User: The target is the protein-export chaperone SecB from Peptostreptococcus.

Target sequence: MESNSILEFRDYKVKGVIFKINENYEGNSVDLDFRMRSRYRFLNDNMNEFLTELNVEIFSNAEEKNYPFTMNLVVEGFFKVNSNNENIINDMVTKNSISILFPYVRSLVSTYTSNSNVNTLILPPINVLKLVEEN

Starting nanobody, numbered sequentially along the chain: QVQLVESGGGLVQPRGSLRLSCAASGFVSSIKLMSWYRQAPGKEREMVSTIFIKSGSANYSDSVKGRFTISRDNAKNTVYLHMNSLKPEDTAVYYCNAIGVDPYPWGQGTQVTVSS

Predicted structure:
């Protein structure tokens, strides 16, 4: 049975993960410091296949800011759009693909933190996070 | 190398006009759409306008419809944002973005300040 969804999530990969515990961390709780940048590219000229890359930084500069760890991760999703409407294509690329990929970011963060003898971090829903764009 | 360079920002009086430019360099034939975004201090970045390079089809946020016009010069690999009837709430750093077969990093942005 073929789904008629406008956006198909075809695959993803983890392009990199850096996780470093702050061995000098003092305390039991901190406010989440989270930054995410997105990058997109089409795989062909008819714009029906594309990649979305999320580059995530959590607790940057942990030693200076007394965070329990620093984490960087890069995930990339492969998507197909079943529409020729250019405005729909743009929305699928710049909005919907991020919403689909973000749970994978959450899963990676929870997995690394739970396996690293720090308090497990489960990221809140993306619409609650304040996204920071950096050049 | 591949990059986007914004220019044309400045200080302008209310109801004034400005034209912003975004020049793409490198191998640019792969670009499919270009967009203008803006970010005011303490606010989230928001889409202003998008243009599809081949078709010329354009889209605008509700806050700028009827006042701003996006256009392209494919020979120069440049997209323009013609801003008319400017208001103090249009004050922001304006960023250009491109999506195509090759990735383009964000540019540095250009400051637009509309005096009160």
């Amino acid at each position: 049975m073929e789904s008629n969804s406008i956006l198909e999530f075809r695959d993803y990969k983890v392009k990199g993960v850096i996780f470093k515990i702050n061995e000098n961390y003092e305390g039991n709780s901190v406010d989440l410091d989270f930054r995410m940048r997105s990058r997109y590219r089409f795989l062909n000229d008819n714009m029906n296949e594309f990649l979305t890359e999320l580059n995530v930084e959590i607790f940057s500069n942990a030693e200076e800011k007394n965070y329990p760890f620093t984490m960087n991760l890069v995930v990339e999703g492969f998507f197909k759009v079943n529409s020729n409407n250019e405005n729909i294509i743009n929305d699928m690329v710049t909005k919907n693909s991020i919403s689909i990929l973000f749970p994978y970011v959450r899963s990676l963060v929870s997995t690394y933190t739970s396996n690293s003898n720090v308090n497990t971090l489960i990221l809140p829903p993306i619409n609650v996070l304040k996204l920071v764009e950096e050049n | 190398q591949v990059q986007l360079v914004e220019s044309g920002g400045g200080l302008v009086q209310p109801r004034g006009s400005l034209r912003l430019s975004c020049a793409a360099s490198g191998f640019v034939s792969s670009i499919k759409l270009m967009s203008w975004y803006r970010q005011a201090p303490g606010k989230e970045r928001e889409m202003v306008s998008t243009i599809f390079i081949k078709s010329g089809s354009a889209n605008y946020s509700d806050s700028v419809k009827g006042r701003f016009t996006i256009s392209r010069d494919n020979a120069k690999n440049t997209v323009y944002l013609h801003m008319n009837s400017l208001k103090p709430e249009d004050t922001a750093v304006y960023y250009c973005n491109a999506i195509g077969v090759d990735p383009y990093p964000w540019g540095q942005g250009t400051q637009v300040t509309v005096s009160s």

Advisor: Every structure and outcome here is a computed prediction, with no binding measurements behind it.

User: Is complex formation favoured or disfavoured by arginine in place of the binder's Lys32, together with tyrosine in place of Asn59?

Advisor: Disfavoured, in the prediction. Lys32 in CDR1 lies against target Phe42, Asp45 and Met47, forming a salt bridge with Asp45, while Asn59 in CDR2 only grazes target Asn87. The variant cannot be placed reliably, and neither mutation can be blamed alone. The starting design remains the template, the best design so far, on which each step builds.

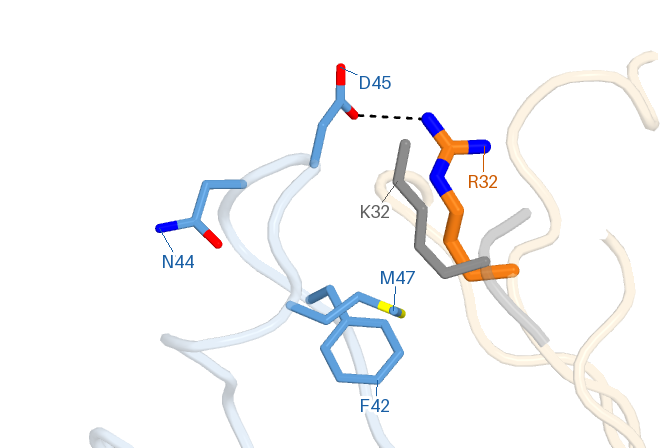
Arginine (orange) in place of Lys32 (gray), with target Phe42, Asn44, Asp45 and Met47 in blue. The close-ups each come from a single predicted structure, whose polar contacts are dashed; a bond that most other predictions lack is treated as absent in the text.

User: Tell me what leucine in place of Lys32, with valine in place of Asn59, does to affinity.

Advisor: It lowers predicted affinity sharply, so the template stays. No dependable binding geometry emerges. Leucine cannot form the salt bridge with target Asp45, a plausible cost, although valine may contribute too.

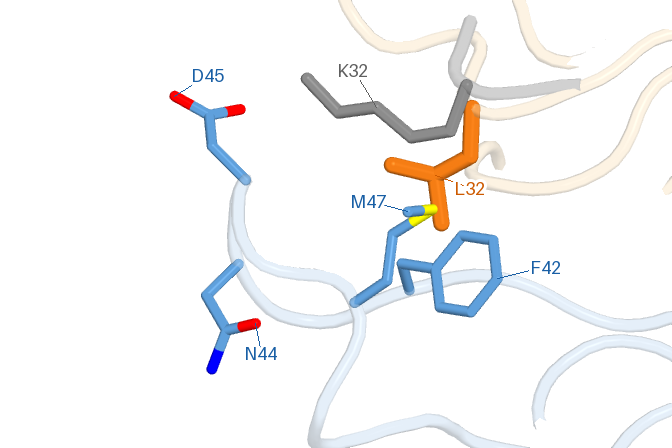
Leucine in place of Lys32, overlaid on the template's pose beside target Phe42, Asp45 and Met47.

User: Where does a variant with leucine in place of Phe52 and threonine in place of Gly100 land relative to the template?

Advisor: Far below it, as modelled. Phe52 in CDR2 rests against target Met47, Glu86 and Asn90, and Gly100 in CDR3 makes a backbone-to-backbone hydrogen bond with target Phe42. The variant's placement is uncertain. Losing the broad ring or crowding that backbone pairing could each hurt.

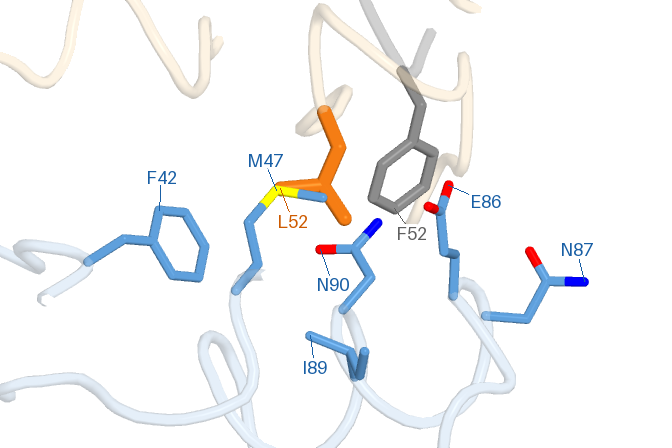
Leucine in place of Phe52, with target residues including Met47, Glu86 and Asn90.

User: Does asparagine in place of Ser55 favour or disfavour the complex?

Advisor: It strongly disfavours the predicted complex. Ser55 in CDR2 hydrogen-bonds to target Glu86, whereas the variant has no reliable fit. Perhaps the longer amide cannot fit where the small hydroxyl does.

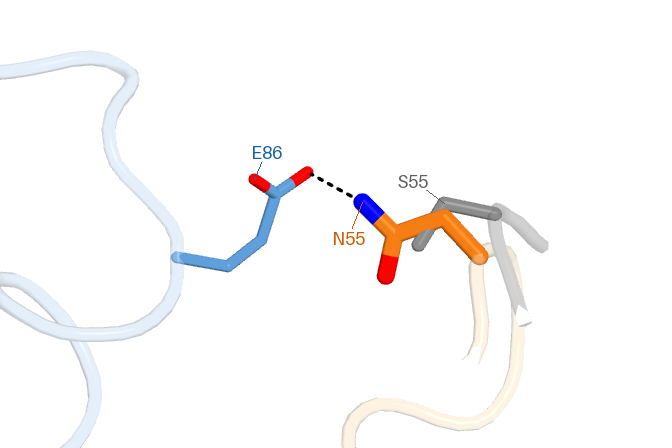
Asparagine in place of Ser55, beside target Glu86.

User: What happens to affinity with aspartate in place of both Leu33 and Val101?

Advisor: Predicted affinity drops steeply. Leu33 in CDR1 leans on target Phe42, and Val101 in CDR3 brushes target Arg41, Phe42, Asn44 and Asp45. The new contacts are uncertain. Negative charges near an aromatic ring and the target's acidic Asp45 are probably unwelcome, though their effects cannot be separated.

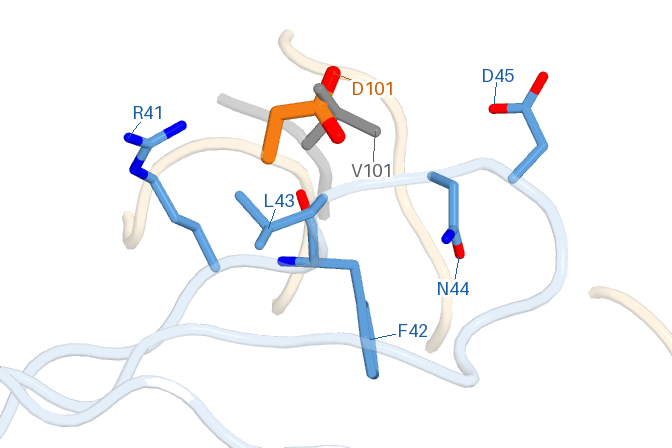
Aspartate in place of Val101, overlaid on the template's pose beside target Arg41 through Asp45.

User: Where does arginine in place of Gly100 land?

Advisor: Below the template in the prediction, with no trustworthy placement. Glycine has no side chain, which may let the loop approach closely enough to pair with the backbone of target Phe42. Bulky arginine could obstruct that.

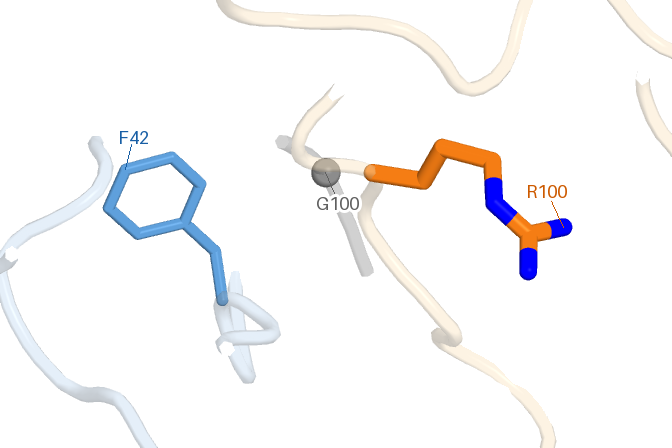
Arginine in place of Gly100, with target Phe42.

User: Is complex formation favoured by leucine in place of Lys32 alone?

Advisor: It is predicted to be strongly disfavoured, and the binder's position is unresolved. This mutation therefore suffices for a large loss without any change at Asn59. Hydrophobic bulk apparently cannot replace lysine's reach and its charge pairing with target Asp45.

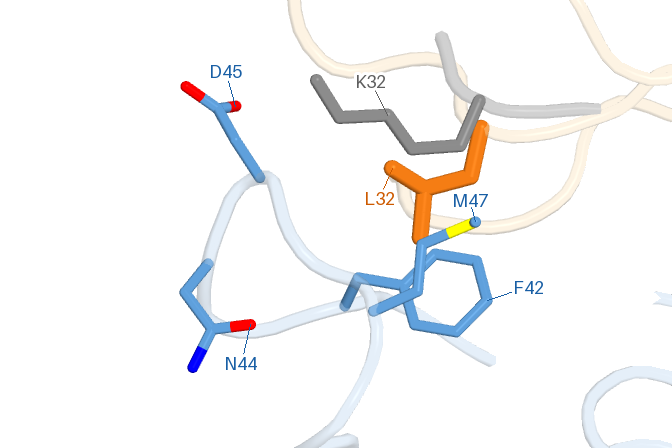
Leucine in place of Lys32, superimposed on the template's pose near target Phe42, Asp45 and Met47.

User: Tell me what tryptophan in place of Phe52 does to affinity.

Advisor: It lowers the expected affinity. No clear arrangement emerges to explain why, but the larger ring system may fit poorly among target Met47, Glu86 and Asn90. Being aromatic seems insufficient.

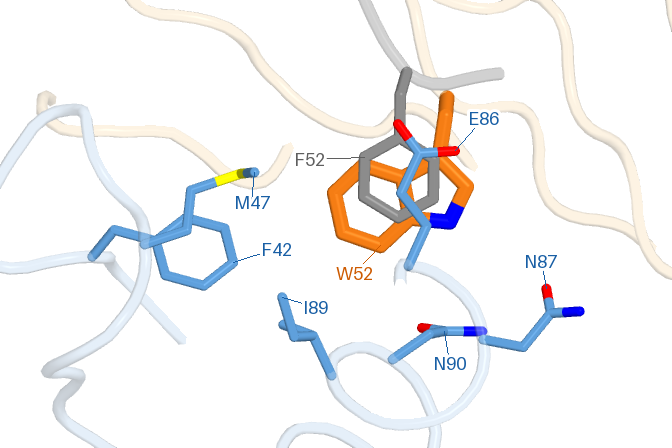
Tryptophan in place of Phe52, with target residues including Met47, Glu86 and Asn90.

User: Where does arginine in place of Lys32 land by itself?

Advisor: Below the template, as computed, and without a dependable pose. Arginine keeps the positive charge and costs less than leucine. That suggests charge matters near target Asp45, while lysine's slimmer tip fits better than a broad guanidinium group.

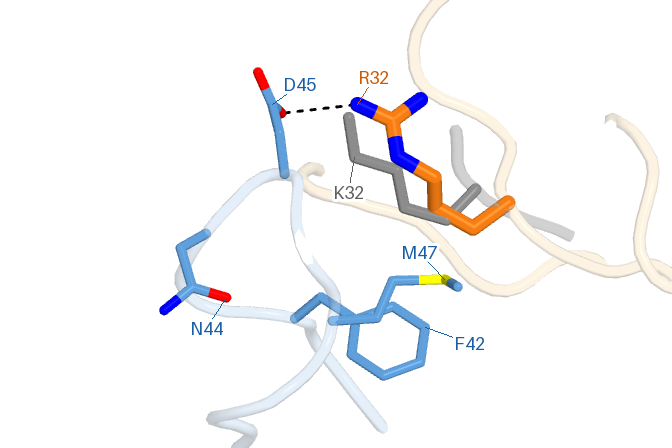
Arginine in place of Lys32, near target Phe42, Asp45 and Met47.

User: Is the complex favoured or disfavoured by aspartate in place of Lys32 plus leucine in place of Asn59?

Advisor: Strongly disfavoured in the prediction, so the starting design is still the template. The variant's contacts are unresolved. Aspartate would presumably turn attraction to target Asp45 into repulsion, but the leucine's share is unknown.

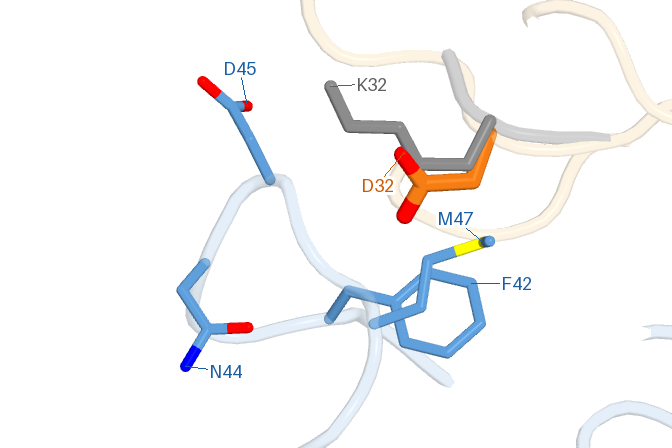
Aspartate in place of Lys32, overlaid on the template's pose beside target Phe42, Asp45 and Met47.

User: What does leucine in place of Asn97 do to affinity?

Advisor: It raises predicted affinity, and this variant becomes the template. Asn97 in CDR3 has no consistent target contact, whereas leucine settles against target Tyr40, whose ring plausibly suits a nonpolar neighbour. Elsewhere, binder Tyr37 and Ser57 gain hydrogen bonds to target Thr94 and Glu86 respectively, and binder Arg45 gains a salt bridge with target Glu134. The whole nanobody may be seated better.

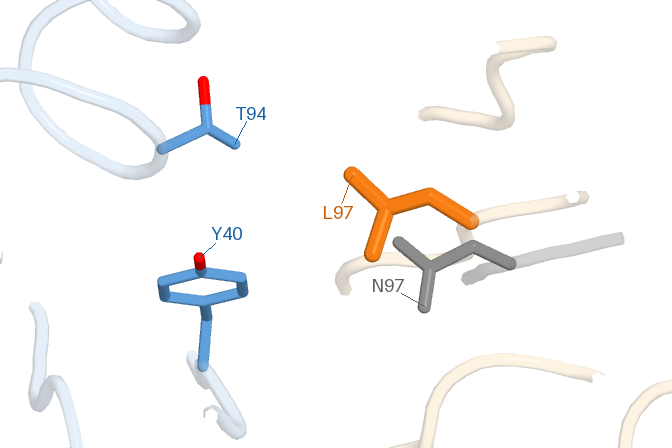
Leucine in place of Asn97, with target Tyr40 and Thr94.

User: Where does tyrosine in place of Pro103 land relative to this template?

Advisor: Far above it in the prediction, and it is carried forward with Leu97. Proline at this CDR3 position contacts target Arg41. Tyrosine spreads across target Arg39, Tyr40, Arg41 and Glu53 and hydrogen-bonds to Glu76. A broad ring with a polar tip seems well suited to these largely charged strand residues. The gain comes despite losing the salt bridge from binder Arg45 to target Glu134.

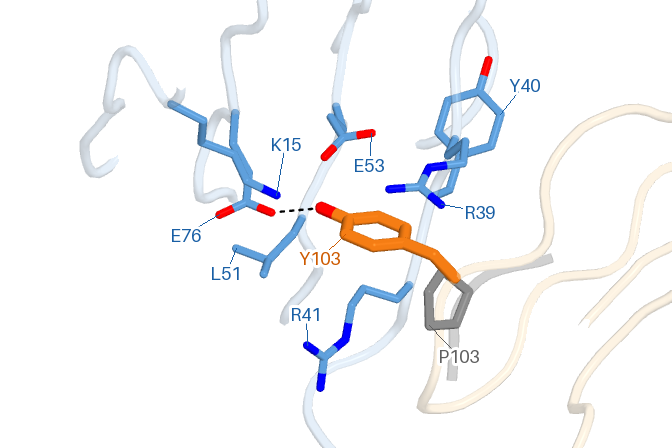
Tyrosine in place of Pro103, with target residues including Arg39, Tyr40, Arg41, Glu53 and Glu76.

User: On this template, is complex formation favoured or disfavoured by arginine in place of Gly100?

Advisor: Strongly disfavoured, as modelled, so glycine stays. The variant again has no reliable placement. Even with Leu97 and Tyr103, the backbone pairing with target Phe42 appears not to tolerate a large side chain here.

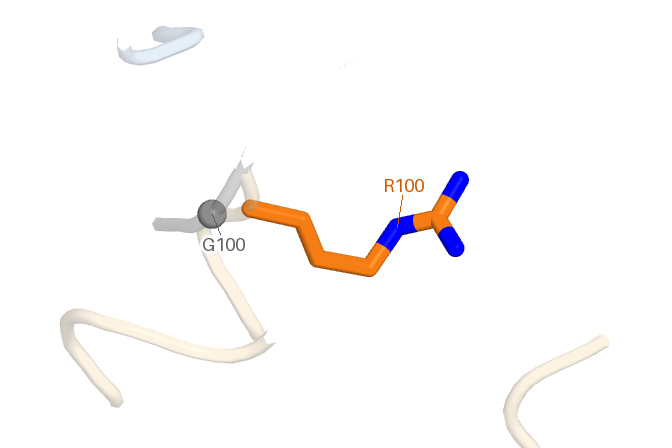
Arginine in place of Gly100, with no target residue near enough to be drawn.

User: Tell me what isoleucine in place of Leu97 does to affinity.

Advisor: It lowers computed affinity, so leucine stays. Isoleucine loses the contact with target Tyr40. Hydrogen bonds from binder Thr50 to target Asn90 and from binder Trp106 to target Ser38 also disappear. Since both isomers are hydrophobic, shape probably matters: branching nearer the backbone may keep isoleucine from reaching the ring.

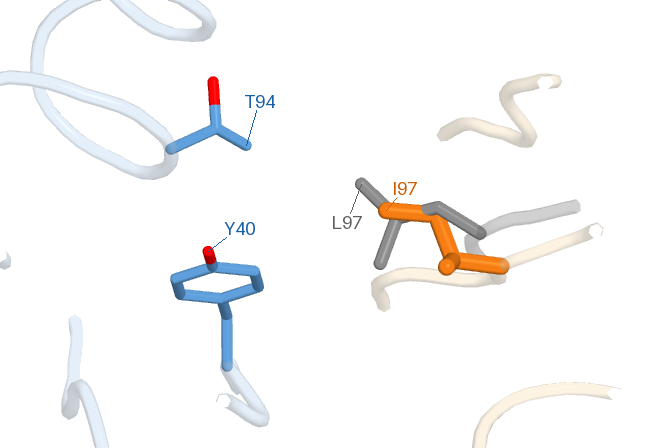
Isoleucine in place of Leu97, with target Tyr40 and Thr94.

User: Where does the variant with isoleucine in place of Leu33 and aspartate in place of Pro105 land?

Advisor: Above the template in the prediction, and both mutations are kept. Isoleucine touches target Phe42 and Asn90, just as leucine does in the preceding template. Pro105 in CDR3 only skims target Arg39, whereas aspartate forms a salt bridge with it. Binder Thr50 loses its hydrogen bond to target Asn90. The new charge pair is a plausible source of the gain, but this step isolates neither mutation.

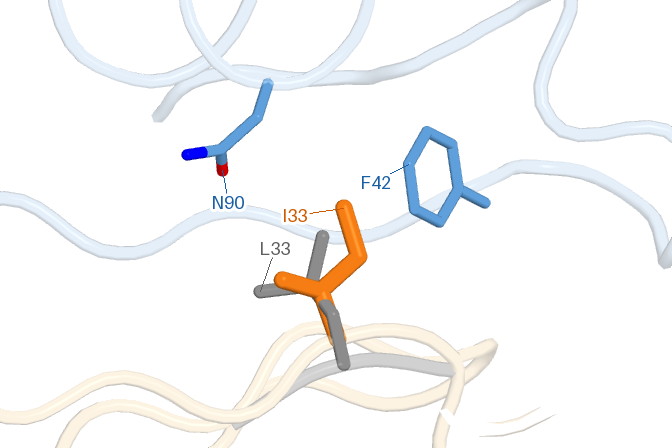
Isoleucine in place of Leu33, with target Phe42 and Asn90.

User: Does asparagine in place of Ser57 favour or disfavour the complex?

Advisor: Neither; predicted formation is about the same, and the template keeps serine. Both residues hydrogen-bond to target Glu86 from this CDR2 position, which seems more accommodating than position 55.

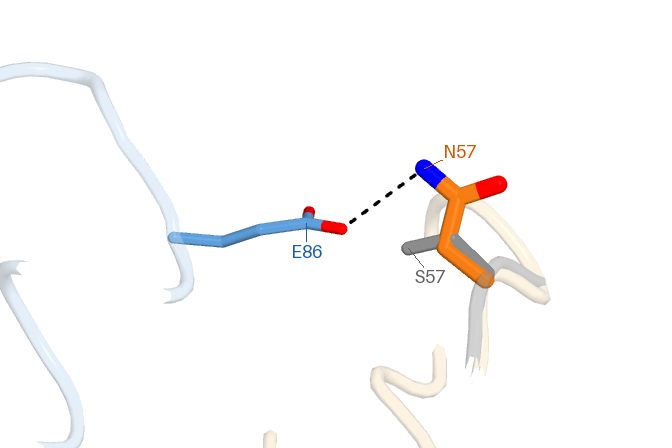
Asparagine in place of Ser57, beside target Glu86.

User: What does threonine in place of Phe52 do to affinity?

Advisor: It lowers predicted affinity greatly, so phenylalanine stays. In this template the ring covers target Glu86, Asn87 and Asn90. Threonine contacts only Glu86, and although it hydrogen-bonds there, binder Ser55 and Ser57 lose their own bonds to that glutamate. Binder Ile33 also trades target Asn90 for Met47. The ring may thus help position its neighbours against the helix.

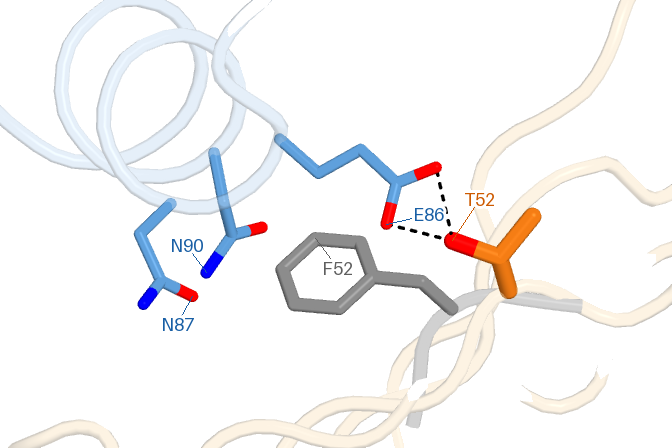
Threonine in place of Phe52, with target Glu86, Asn87 and Asn90.

User: Where does glutamine in place of Asp102 land?

Advisor: On par with the template, as computed, so aspartate stays. Either side chain at this CDR3 position makes only glancing contact with target Tyr40 and Arg41, suggesting that the charge contributes little.

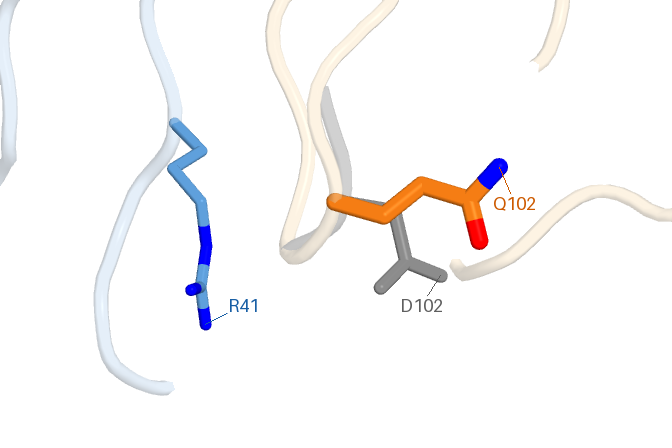
Glutamine in place of Asp102, near target Arg41.

User: Which design is best overall?

Advisor: The one carrying Ile33, Leu97, Tyr103 and Asp105. It is predicted to bind far better than the starting nanobody, and its interface is modelled with confidence.

Its sequence: QVQLVESGGGLVQPRGSLRLSCAASGFVSSIKIMSWYRQAPGKEREMVSTIFIKSGSANYSDSVKGRFTISRDNAKNTVYLHMNSLKPEDTAVYYCLAIGVDYYDWGQGTQVTVSS

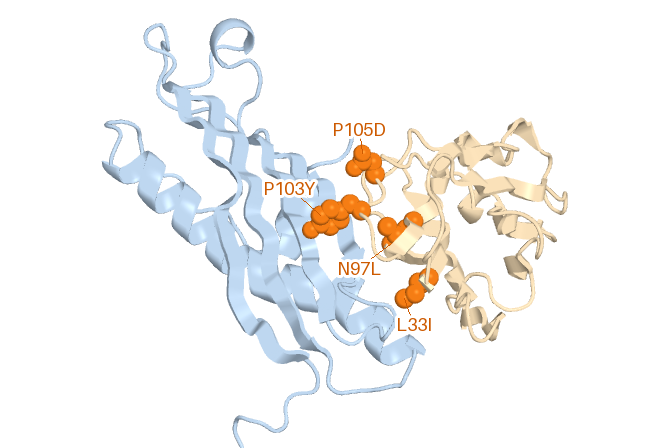
The final complex, with the target pale blue, the binder pale orange and the side chains that differ from the start as orange spheres.

User: What does this target want from a binder?

Advisor: The predictions favour a CDR3 fitted closely to the target strand from Ser38 to Phe42. On the binder, that means leucine at 97 and hydrophobic Ile99 against target Tyr40, glycine at 100 for backbone pairing, and tyrosine at 103 to cover the strand and reach target Glu76. Aspartate at 105, facing target Arg39, and isoleucine at 33, against target Phe42, are favoured as a pair.

In the other loops, they favour lysine at 32 beside target Asp45, phenylalanine at 52 against the helix, and hydrogen-bond donors for target Glu86: serine at 55, and serine or asparagine at 57. Position 102 accepts aspartate or glutamine.

They argue against replacing the binder's Lys32, even with arginine, against tryptophan or threonine at 52, and against asparagine at 55, isoleucine at 97, bulk at 100, or acidic residues at 33 and 101 together.